# A nanobody against a bacterial CPCC domain protein

Our starting design is a nanobody that sits against its target, a bacterial cysteine-rich CPCC domain-containing protein, using all three CDR loops and part of its framework.

Target: MPREPFVNVVRDDESGPHACPCCGFLTLGERGGYEICDVCFWEDDGQDEHDADQVRGGPNRGLSLTQARENYARIGAADPTDLKHVRPPNPAEYPPL

Starting design: EVQLVESGGGLVQAGGSLGLSCSASGLTSGSILMGWYRQAPGKQREFVARIYSYGSTDYADTVKGRFTISRDNAKNTVYLQMNSLKPEDTAVYYCSSLGFGRRHYWGQGTLVTVSS

Predicted complex (target, then binder):
């Protein structure tokens, strides 16, 4: 069998790109699939506005989404330990005005 | 073509140990990080552990102290040593890799069953 995509969350829209919940740039091919955002290095475990303040203790360590958003605004990465892995957004990744 | 192949799954009694391995092929520049996730029946897939090419590691709180991730960069292989296993660790374990072009790749999974 070919490799099946990992699906952890009910998708609202299967056509990408989707905005990363941390940095807002269009870096994700799907939501909730544990994709890692190239811009901020947040790993999308499916967190969004409804649970942004929760610390899940998973791939984003001790960070809530709220804290990761604050980190991104301050230093350009979801977690300071990942600064060397991030990059600026490409023009295509900017969401429409 | 990138392929991740897990091995080492099986049946083990609670309190026992089991080692998993995952070999990656087709990654021309290696990988930035490799990791393990698991999915129990009727539950969402959850993060277990990951290891960066530089040796830094992260663990889910539920496995910290019991599981150890390691890697052999020359072989593009990641290992998960699971000790003090509990019935709650029963799941299909999936290997993952963040490879060239920053695509996230998944294996097909290996079943671990922990009997009480």
């Amino acid at each position: 069998m070919p490799r099946e995509p990992f699906v952890n969350v009910v998708r609202d829209d299967e056509s990408g790109p989707h905005a990363c919940p941390c940095c807002g740039f269009l870096t994700l091919g799907e939501r909730g699939g544990y994709e890692i955002c190239d811009v901020c290095f947040w790993e999308d475990d499916g967190q969004d506005e409804h649970d942004a303040d929760q610390v899940r203790g998973g791939p984003n360590r001790g960070l809530s989404l709220t804290q990761a958003r604050e980190n991104y605004a301050r230093i350009g990465a979801a977690d300071p330990t990942d600064l060397k892995h991030v990059r600026p957004p490409n023009p295509a990744e900017y969401p429409p005005l | 073509e990138v392929q991740l192949v897990e091995s080492g799954g099986g049946l083990v009694q609670a309190g026992g140990s089991l080692g998993l391995s995952c070999s990656a092929s087709g990654l021309t520049s290696g990988s930035i990080l490799m990791g393990w996730y698991r999915q129990a029946p009727g539950k969402q897939r959850e993060f277990v552990a990951r290891i960066y090419s530089y040796g830094s590691t992260d663990y889910a709180d539920t496995v910290k102290g019991r599981f150890t991730i390691s890697r052999d960069n020359a072989k593009n292989t990641v290992y998960l040593q699971m000790n003090s296993l509990k019935p709650e660790d029963t799941a299909v374990y999936y290997c993952s890799s963040l490879g060239f072009g920053r695509r996230h790749y998944w294996g097909q999974g290996t079943l671990v069953t922990v009997s009480s």

Every structure and binding outcome here is computed, not measured. Residues are numbered sequentially along each chain, rather than by an antibody scheme.

The binder's CDR1 and CDR3 cover the target's Ile36 and Phe41, and CDR3 also reaches its Asp38. CDR2 meets the target's Glu43, Arg61 and the stretch from Asp82 to His85, while the framework rests on its Phe6, Tyr34 and the loop around Pro59. All substitutions are in the binder, and each design is built on the running best and compared with it.

## The Phe41 patch and the Tyr34 strand

The thing to know about tyrosine 52 to leucine is that it greatly weakens the predicted interaction. This CDR2 tyrosine hydrogen-bonds to the target's Arg61 and Asp82 and rests on its His85. With leucine, no reliable binding pose emerges, perhaps because a short, branched side chain cannot replace a flat ring.

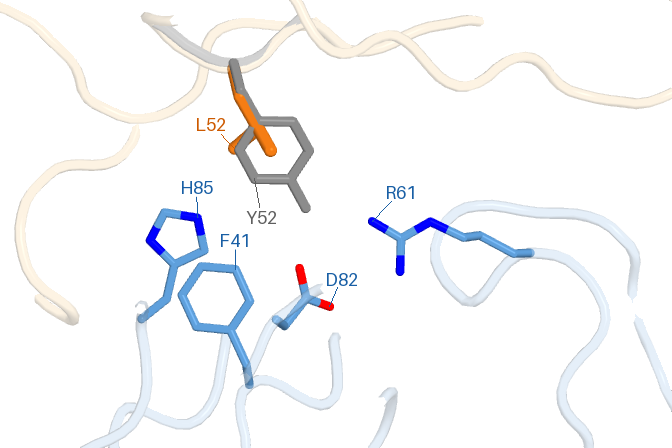
Tyrosine 52 to leucine near the target's Phe41, Arg61, Asp82 and His85, with the old side chain gray, the new one orange and target residues blue. In every panel, a dashed line is a polar contact in that particular model; the text follows the consensus of the predictions, so the two can differ.

With glycine 30 to threonine and isoleucine 32 to leucine applied in CDR1, binding is predicted to be greatly enhanced. Position 30 stays out of contact. Ile32 reaches only the target's His85, whereas Leu32 also meets its Phe41, as the binder's Tyr52 now does. Better nonpolar packing may explain the gain, though neither substitution is tested alone. Both enter the running best.

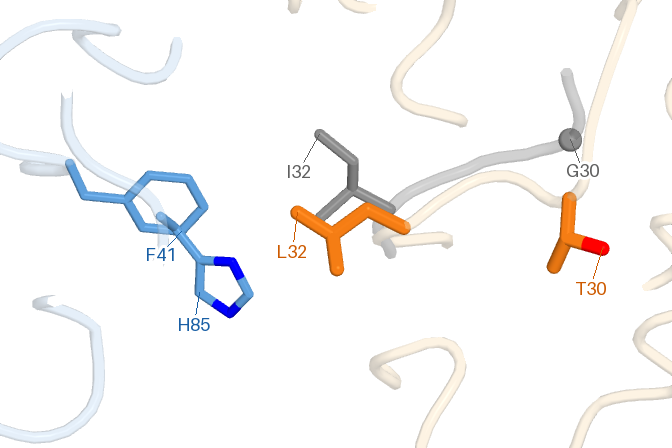
Isoleucine 32 to leucine and glycine 30 to threonine, with the target's Phe41 and His85.

The predicted affinity of the design with serine 53 to aspartate and histidine 104 to glutamine comes out about even. Position 53 in CDR2 makes no lasting contact either way. In CDR3, glutamine loses the histidine's packing along the target strand, but keeps the hydrogen bond to that strand's Tyr34 backbone and adds one at Ile36, possibly a fair trade. Neither is kept.

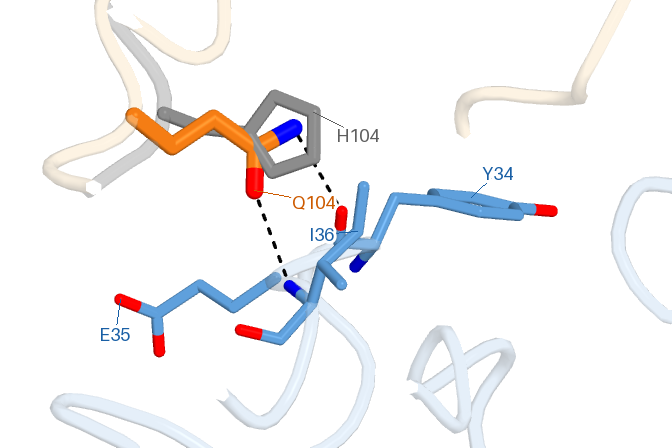
Histidine 104 to glutamine beside the target's Tyr34, Glu35 and Ile36.

## Around Glu43 and the edges of the loops

In silico, leucine 33 to methionine with arginine 50 to tyrosine should lower affinity sharply. Leu33 in CDR1 only grazes the target's Ile36, but Arg50 in CDR2 forms a salt bridge with its Glu43 and hydrogen-bonds to its Pro59 backbone. The variant has no dependable pose, and this pair alone cannot tell us which change matters.

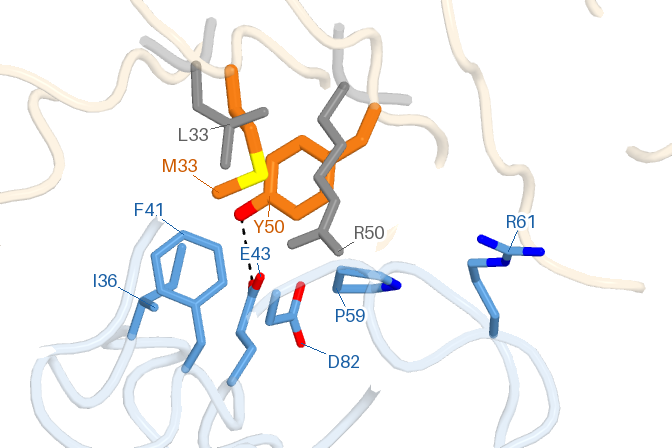
Arginine 50 to tyrosine and leucine 33 to methionine, with the target's Ile36, Phe41, Glu43 and Pro59.

Threonine 57 to alanine strengthens the predicted interaction. Neither side chain at this CDR2 position holds a contact with the target, and the framework's Trp106 loses its packing on the target's Tyr34, so the contacts do not explain the gain. Ala57 joins the running best.

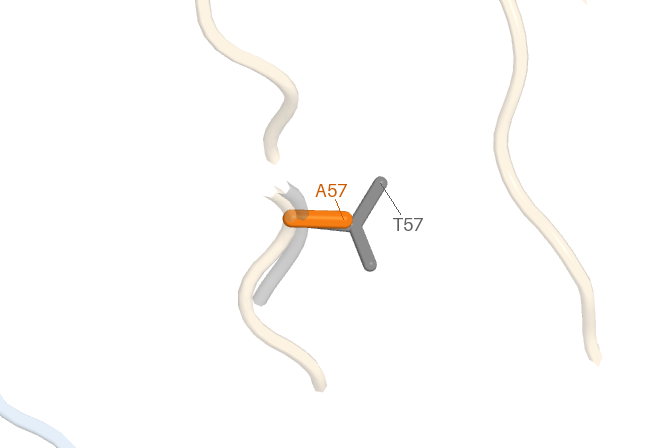
Threonine 57 to alanine, with no target residue near enough to draw.

With arginine 50 to tyrosine applied alone, binding is expected to be greatly reduced. Again no convincing pose appears, so this substitution is enough to do the damage. A neutral ring cannot pair with the target's Glu43 as arginine does, which suggests that the charge matters.

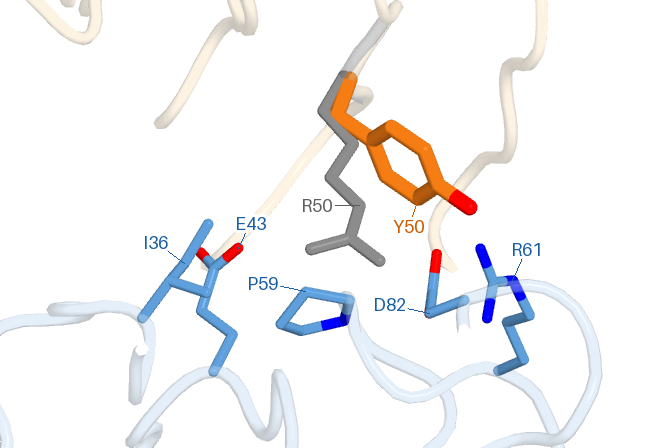
Arginine 50 to tyrosine near the target's Glu43, Pro59 and Arg61.

The modelled affinity of the design with leucine 33 to tryptophan and arginine 103 to serine comes out far behind, without a trustworthy pose. In the running best, Leu33 lies against the target's Phe41, while Arg103 in CDR3 has no stable partner. Tryptophan may crowd the interface, but the serine could contribute too.

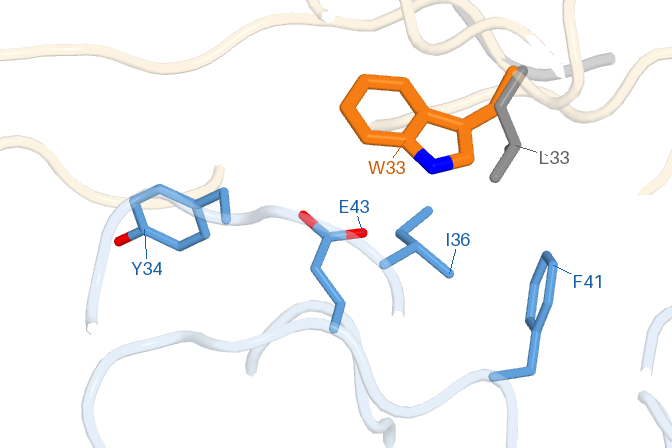
Leucine 33 to tryptophan among the target's Tyr34, Ile36, Phe41 and Glu43.

In silico, glycine 101 to serine should hardly alter affinity. This CDR3 glycine has no regular contact, and serine just brushes the target's Asp38. There seems to be room for a small side chain but little to gain, so glycine stays.

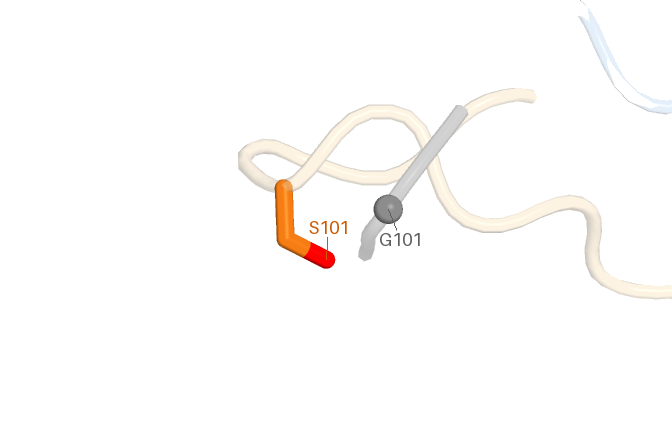
Glycine 101 to serine, with no target residue within drawing range.

Leucine 33 to isoleucine, together with tyrosine 54 to arginine, severely weakens the predicted interaction, and no pose is well supported. Isoleucine changes the branching next to the target's Phe41. Arginine replaces a CDR2 ring that lies on the target's Lys84 and His85 and hydrogen-bonds to the latter. Either altered shape or positive charge beside that lysine could be responsible.

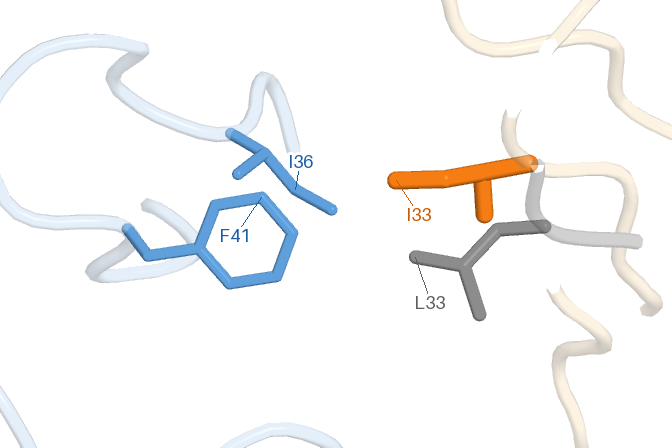
Leucine 33 to isoleucine beside the target's Ile36 and Phe41.

## The CDR2 rings and the CDR3 loop

With serine 31 to proline and tyrosine 52 to phenylalanine applied, binding is predicted to be enhanced. Phe52 keeps the ring against the target's Phe41 and gives up the hydrogen bonds to its Arg61 and Asp82, so those appear dispensable. Position 31 makes no steady contact, though proline might stiffen CDR1. We cannot divide the credit, and both enter the running best.

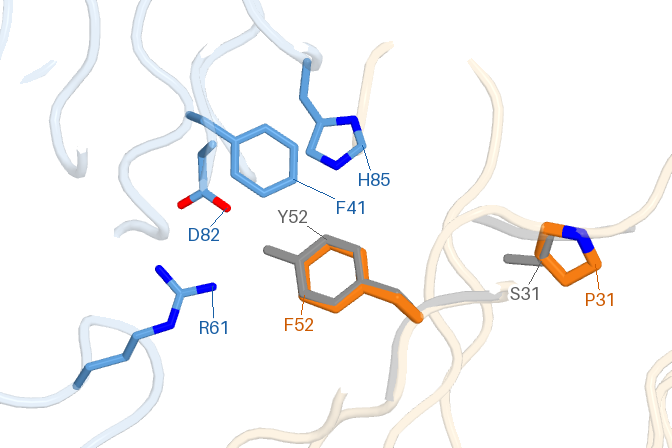
Tyrosine 52 to phenylalanine and serine 31 to proline, with the target's Phe41, Arg61, Asp82 and His85.

The computed affinity of the histidine 104 to phenylalanine variant comes out far behind. Phenylalanine packs on the target's Ile36 but cannot make histidine's hydrogen bond to its Tyr34 backbone, and the binder's Arg102 loses its hold on the target's Ile36 and Phe41. Since glutamine keeps the Tyr34 bond and is tolerated, position 104 probably needs a hydrogen-bonding side chain.

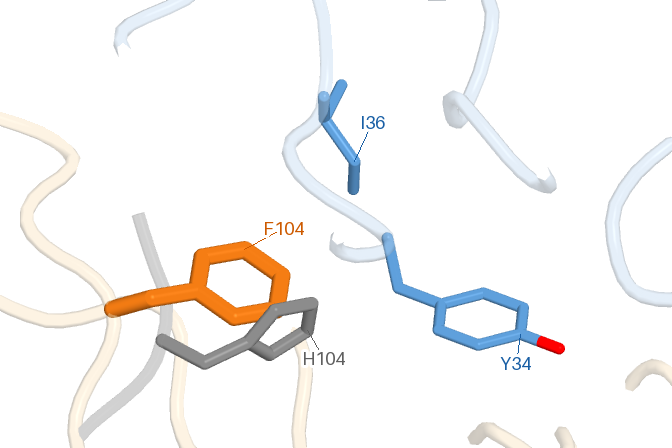
Histidine 104 to phenylalanine beside the target's Tyr34 and Ile36.

In silico, arginine 102 to glutamine should lower affinity substantially. This CDR3 arginine forms a salt bridge with the target's Asp38, lies across its Ile36 and Phe41, and hydrogen-bonds to its His85 backbone. Glutamine offers Asp38 only a neutral hydrogen bond and misses Phe41 and His85, and the binder shifts. Both charge and reach seem to count.

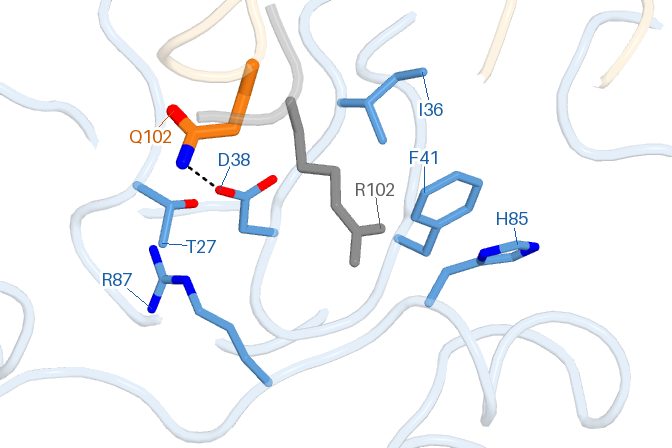
Arginine 102 to glutamine with the target's Ile36, Asp38, Phe41 and His85.

The thing to know about tyrosine 54 to phenylalanine is that it greatly weakens the predicted interaction. The ring still meets the target's His85, but the hydrogen bond to it disappears, along with the packing on its Lys84. The hydroxyl that seems dispensable at position 52 apparently matters here.

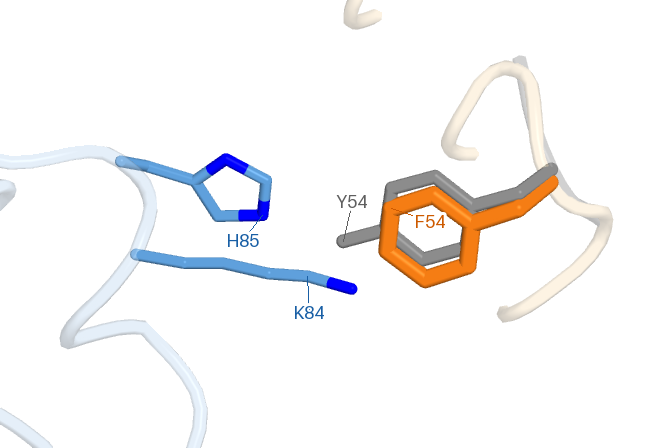
Tyrosine 54 to phenylalanine beside the target's Lys84 and His85.

With phenylalanine 52 to leucine applied, binding is expected to be much reduced. The ring against the target's Phe41 is gone, and no credible pose remains. Leucine has now fallen short of both tyrosine and phenylalanine, suggesting that being nonpolar is not enough and aromatic shape matters.

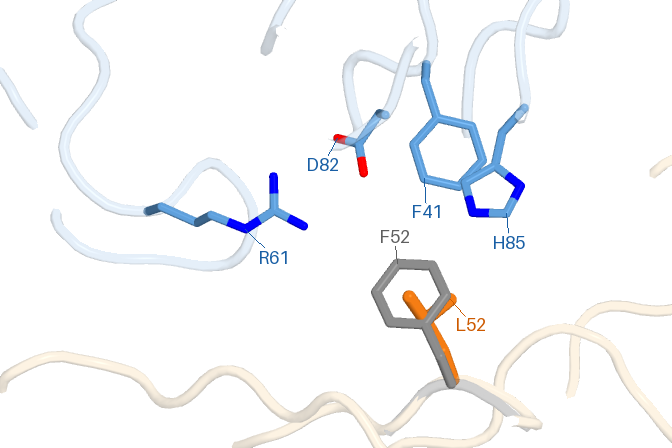
Phenylalanine 52 to leucine near the target's Phe41 and His85.

The predicted affinity of the design with arginine 102 to glycine and histidine 104 to glutamine comes out far behind, with no settled pose. Glycine removes the whole side chain that spans the target's Asp38 and Phe41. It is the likelier cause, since Gln104 is tolerated in an earlier design.

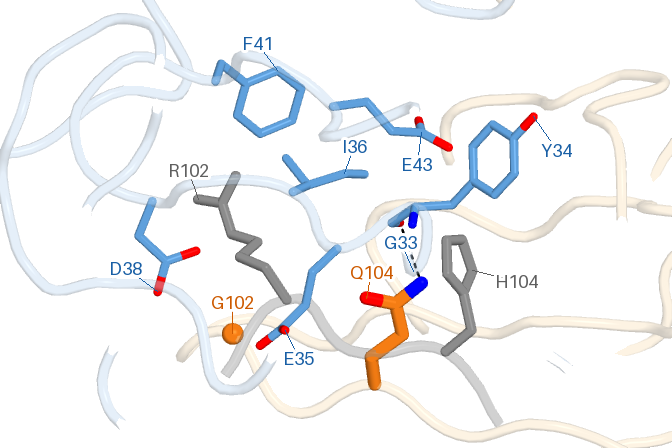
Arginine 102 to glycine and histidine 104 to glutamine, with the target's Tyr34, Ile36, Asp38 and Phe41.

In silico, phenylalanine 52 to leucine with tyrosine 54 to threonine should lower affinity steeply. Leu52 leaves the target's Phe41 and only skims its His85, while Thr54 holds on to nothing. Leucine alone already costs heavily, so the threonine's share is unclear.

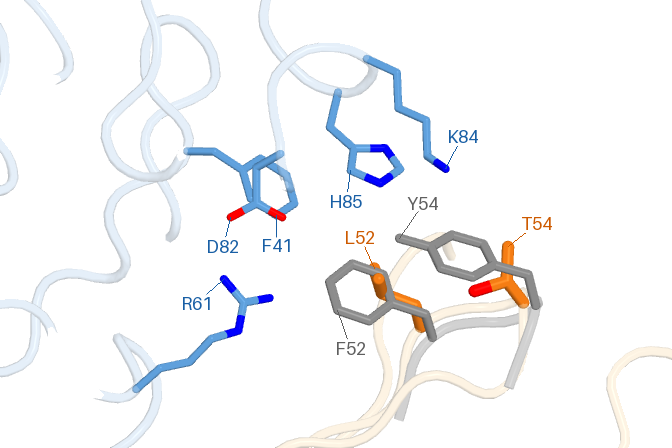
Phenylalanine 52 to leucine and tyrosine 54 to threonine, with the target's Phe41, Lys84 and His85.

## Around Arg61, Ile36 and His85

Aspartate 58 to glutamate, paired with leucine 98 to phenylalanine, greatly weakens the predicted interaction. In CDR2, Glu58 preserves the salt bridge to the target's Arg61. In CDR3, Phe98 keeps leucine's contact with the target's Ile36 and adds its Phe41. Yet backbone hydrogen bonds vanish between binder Asp61 and target Gly57, and between binder Arg102 and target Ile36. Either larger side chain may be wedging the surfaces apart.

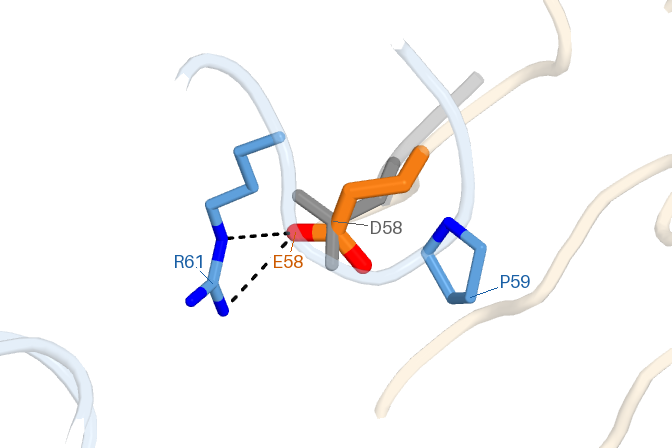
Aspartate 58 to glutamate beside the target's Pro59 and Arg61.

With leucine 33 to phenylalanine applied, binding is predicted to be greatly reduced. The ring meets the target's Ile36 instead of its Phe41, and the framework's Phe47 loses its contacts with the target's Tyr34. Every replacement tried here fares badly, suggesting a close fit for leucine, although only this one is tested alone.

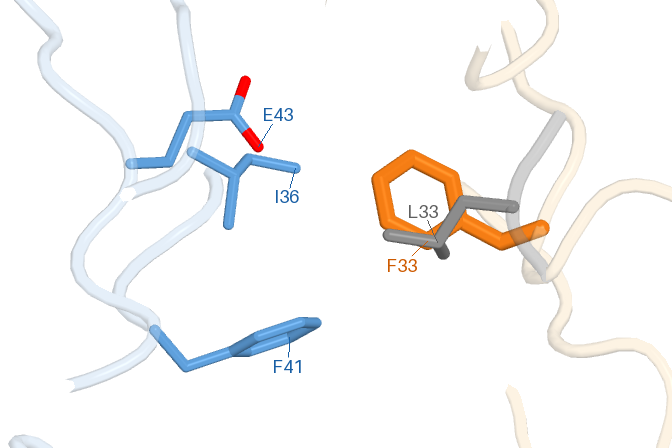
Leucine 33 to phenylalanine among the target's Ile36, Phe41 and Glu43.

The computed affinity of the leucine 32 to histidine variant comes out behind. Histidine gains a hydrogen bond to the target's His85 but gives up leucine's packing on both that residue and Phe41. The polar contact apparently does not repay the lost nonpolar cover.

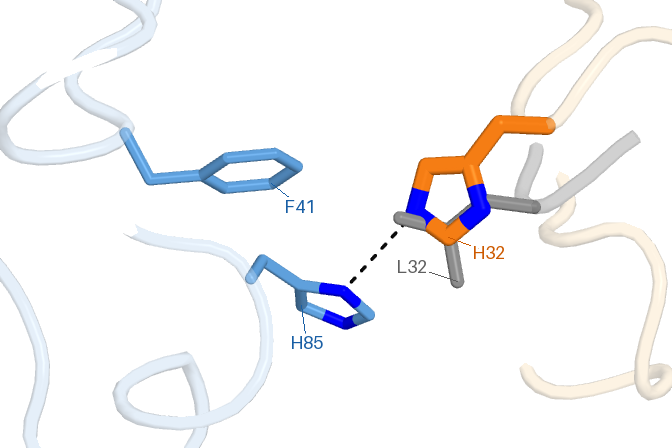
Leucine 32 to histidine beside the target's Phe41 and His85.

## The whole interface

The best design overall carries Thr30, Pro31, Leu32, Phe52 and Ala57. It has a confidently modelled interface and is predicted to bind far better than the starting design.

Final design: EVQLVESGGGLVQAGGSLGLSCSASGLTSTPLLMGWYRQAPGKQREFVARIFSYGSADYADTVKGRFTISRDNAKNTVYLQMNSLKPEDTAVYYCSSLGFGRRHYWGQGTLVTVSS

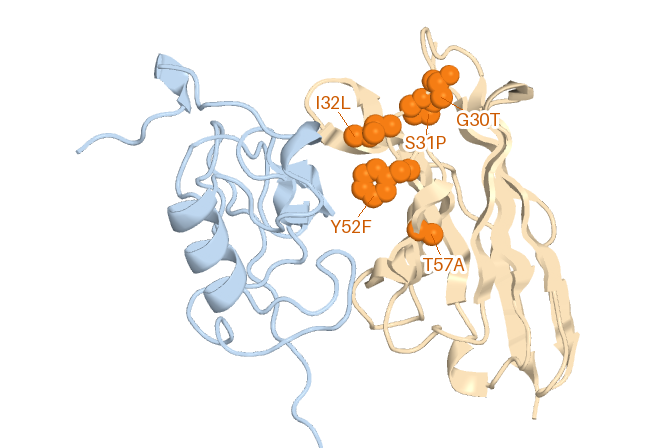
The final complex, with the target pale blue, the binder pale orange and side chains that differ from the start as orange spheres.

So what does this target want? The predictions favor nonpolar cover for its Phe41, supplied by leucines at binder positions 32 and 33 and an aromatic ring at 52. Around that patch they favor arginine at 50 for the target's Glu43, arginine at 102 for its Asp38, tyrosine at 54 for its Lys84 and His85, and a hydrogen-bonding side chain at 104 for its Tyr34 backbone.

They argue against neutralizing either arginine, dropping the hydroxyl at 54, placing leucine at 52 or histidine at 32, and adding bulk at 33 or at 58 and 98 together. In these models, a new contact rarely pays when it displaces ones already in place.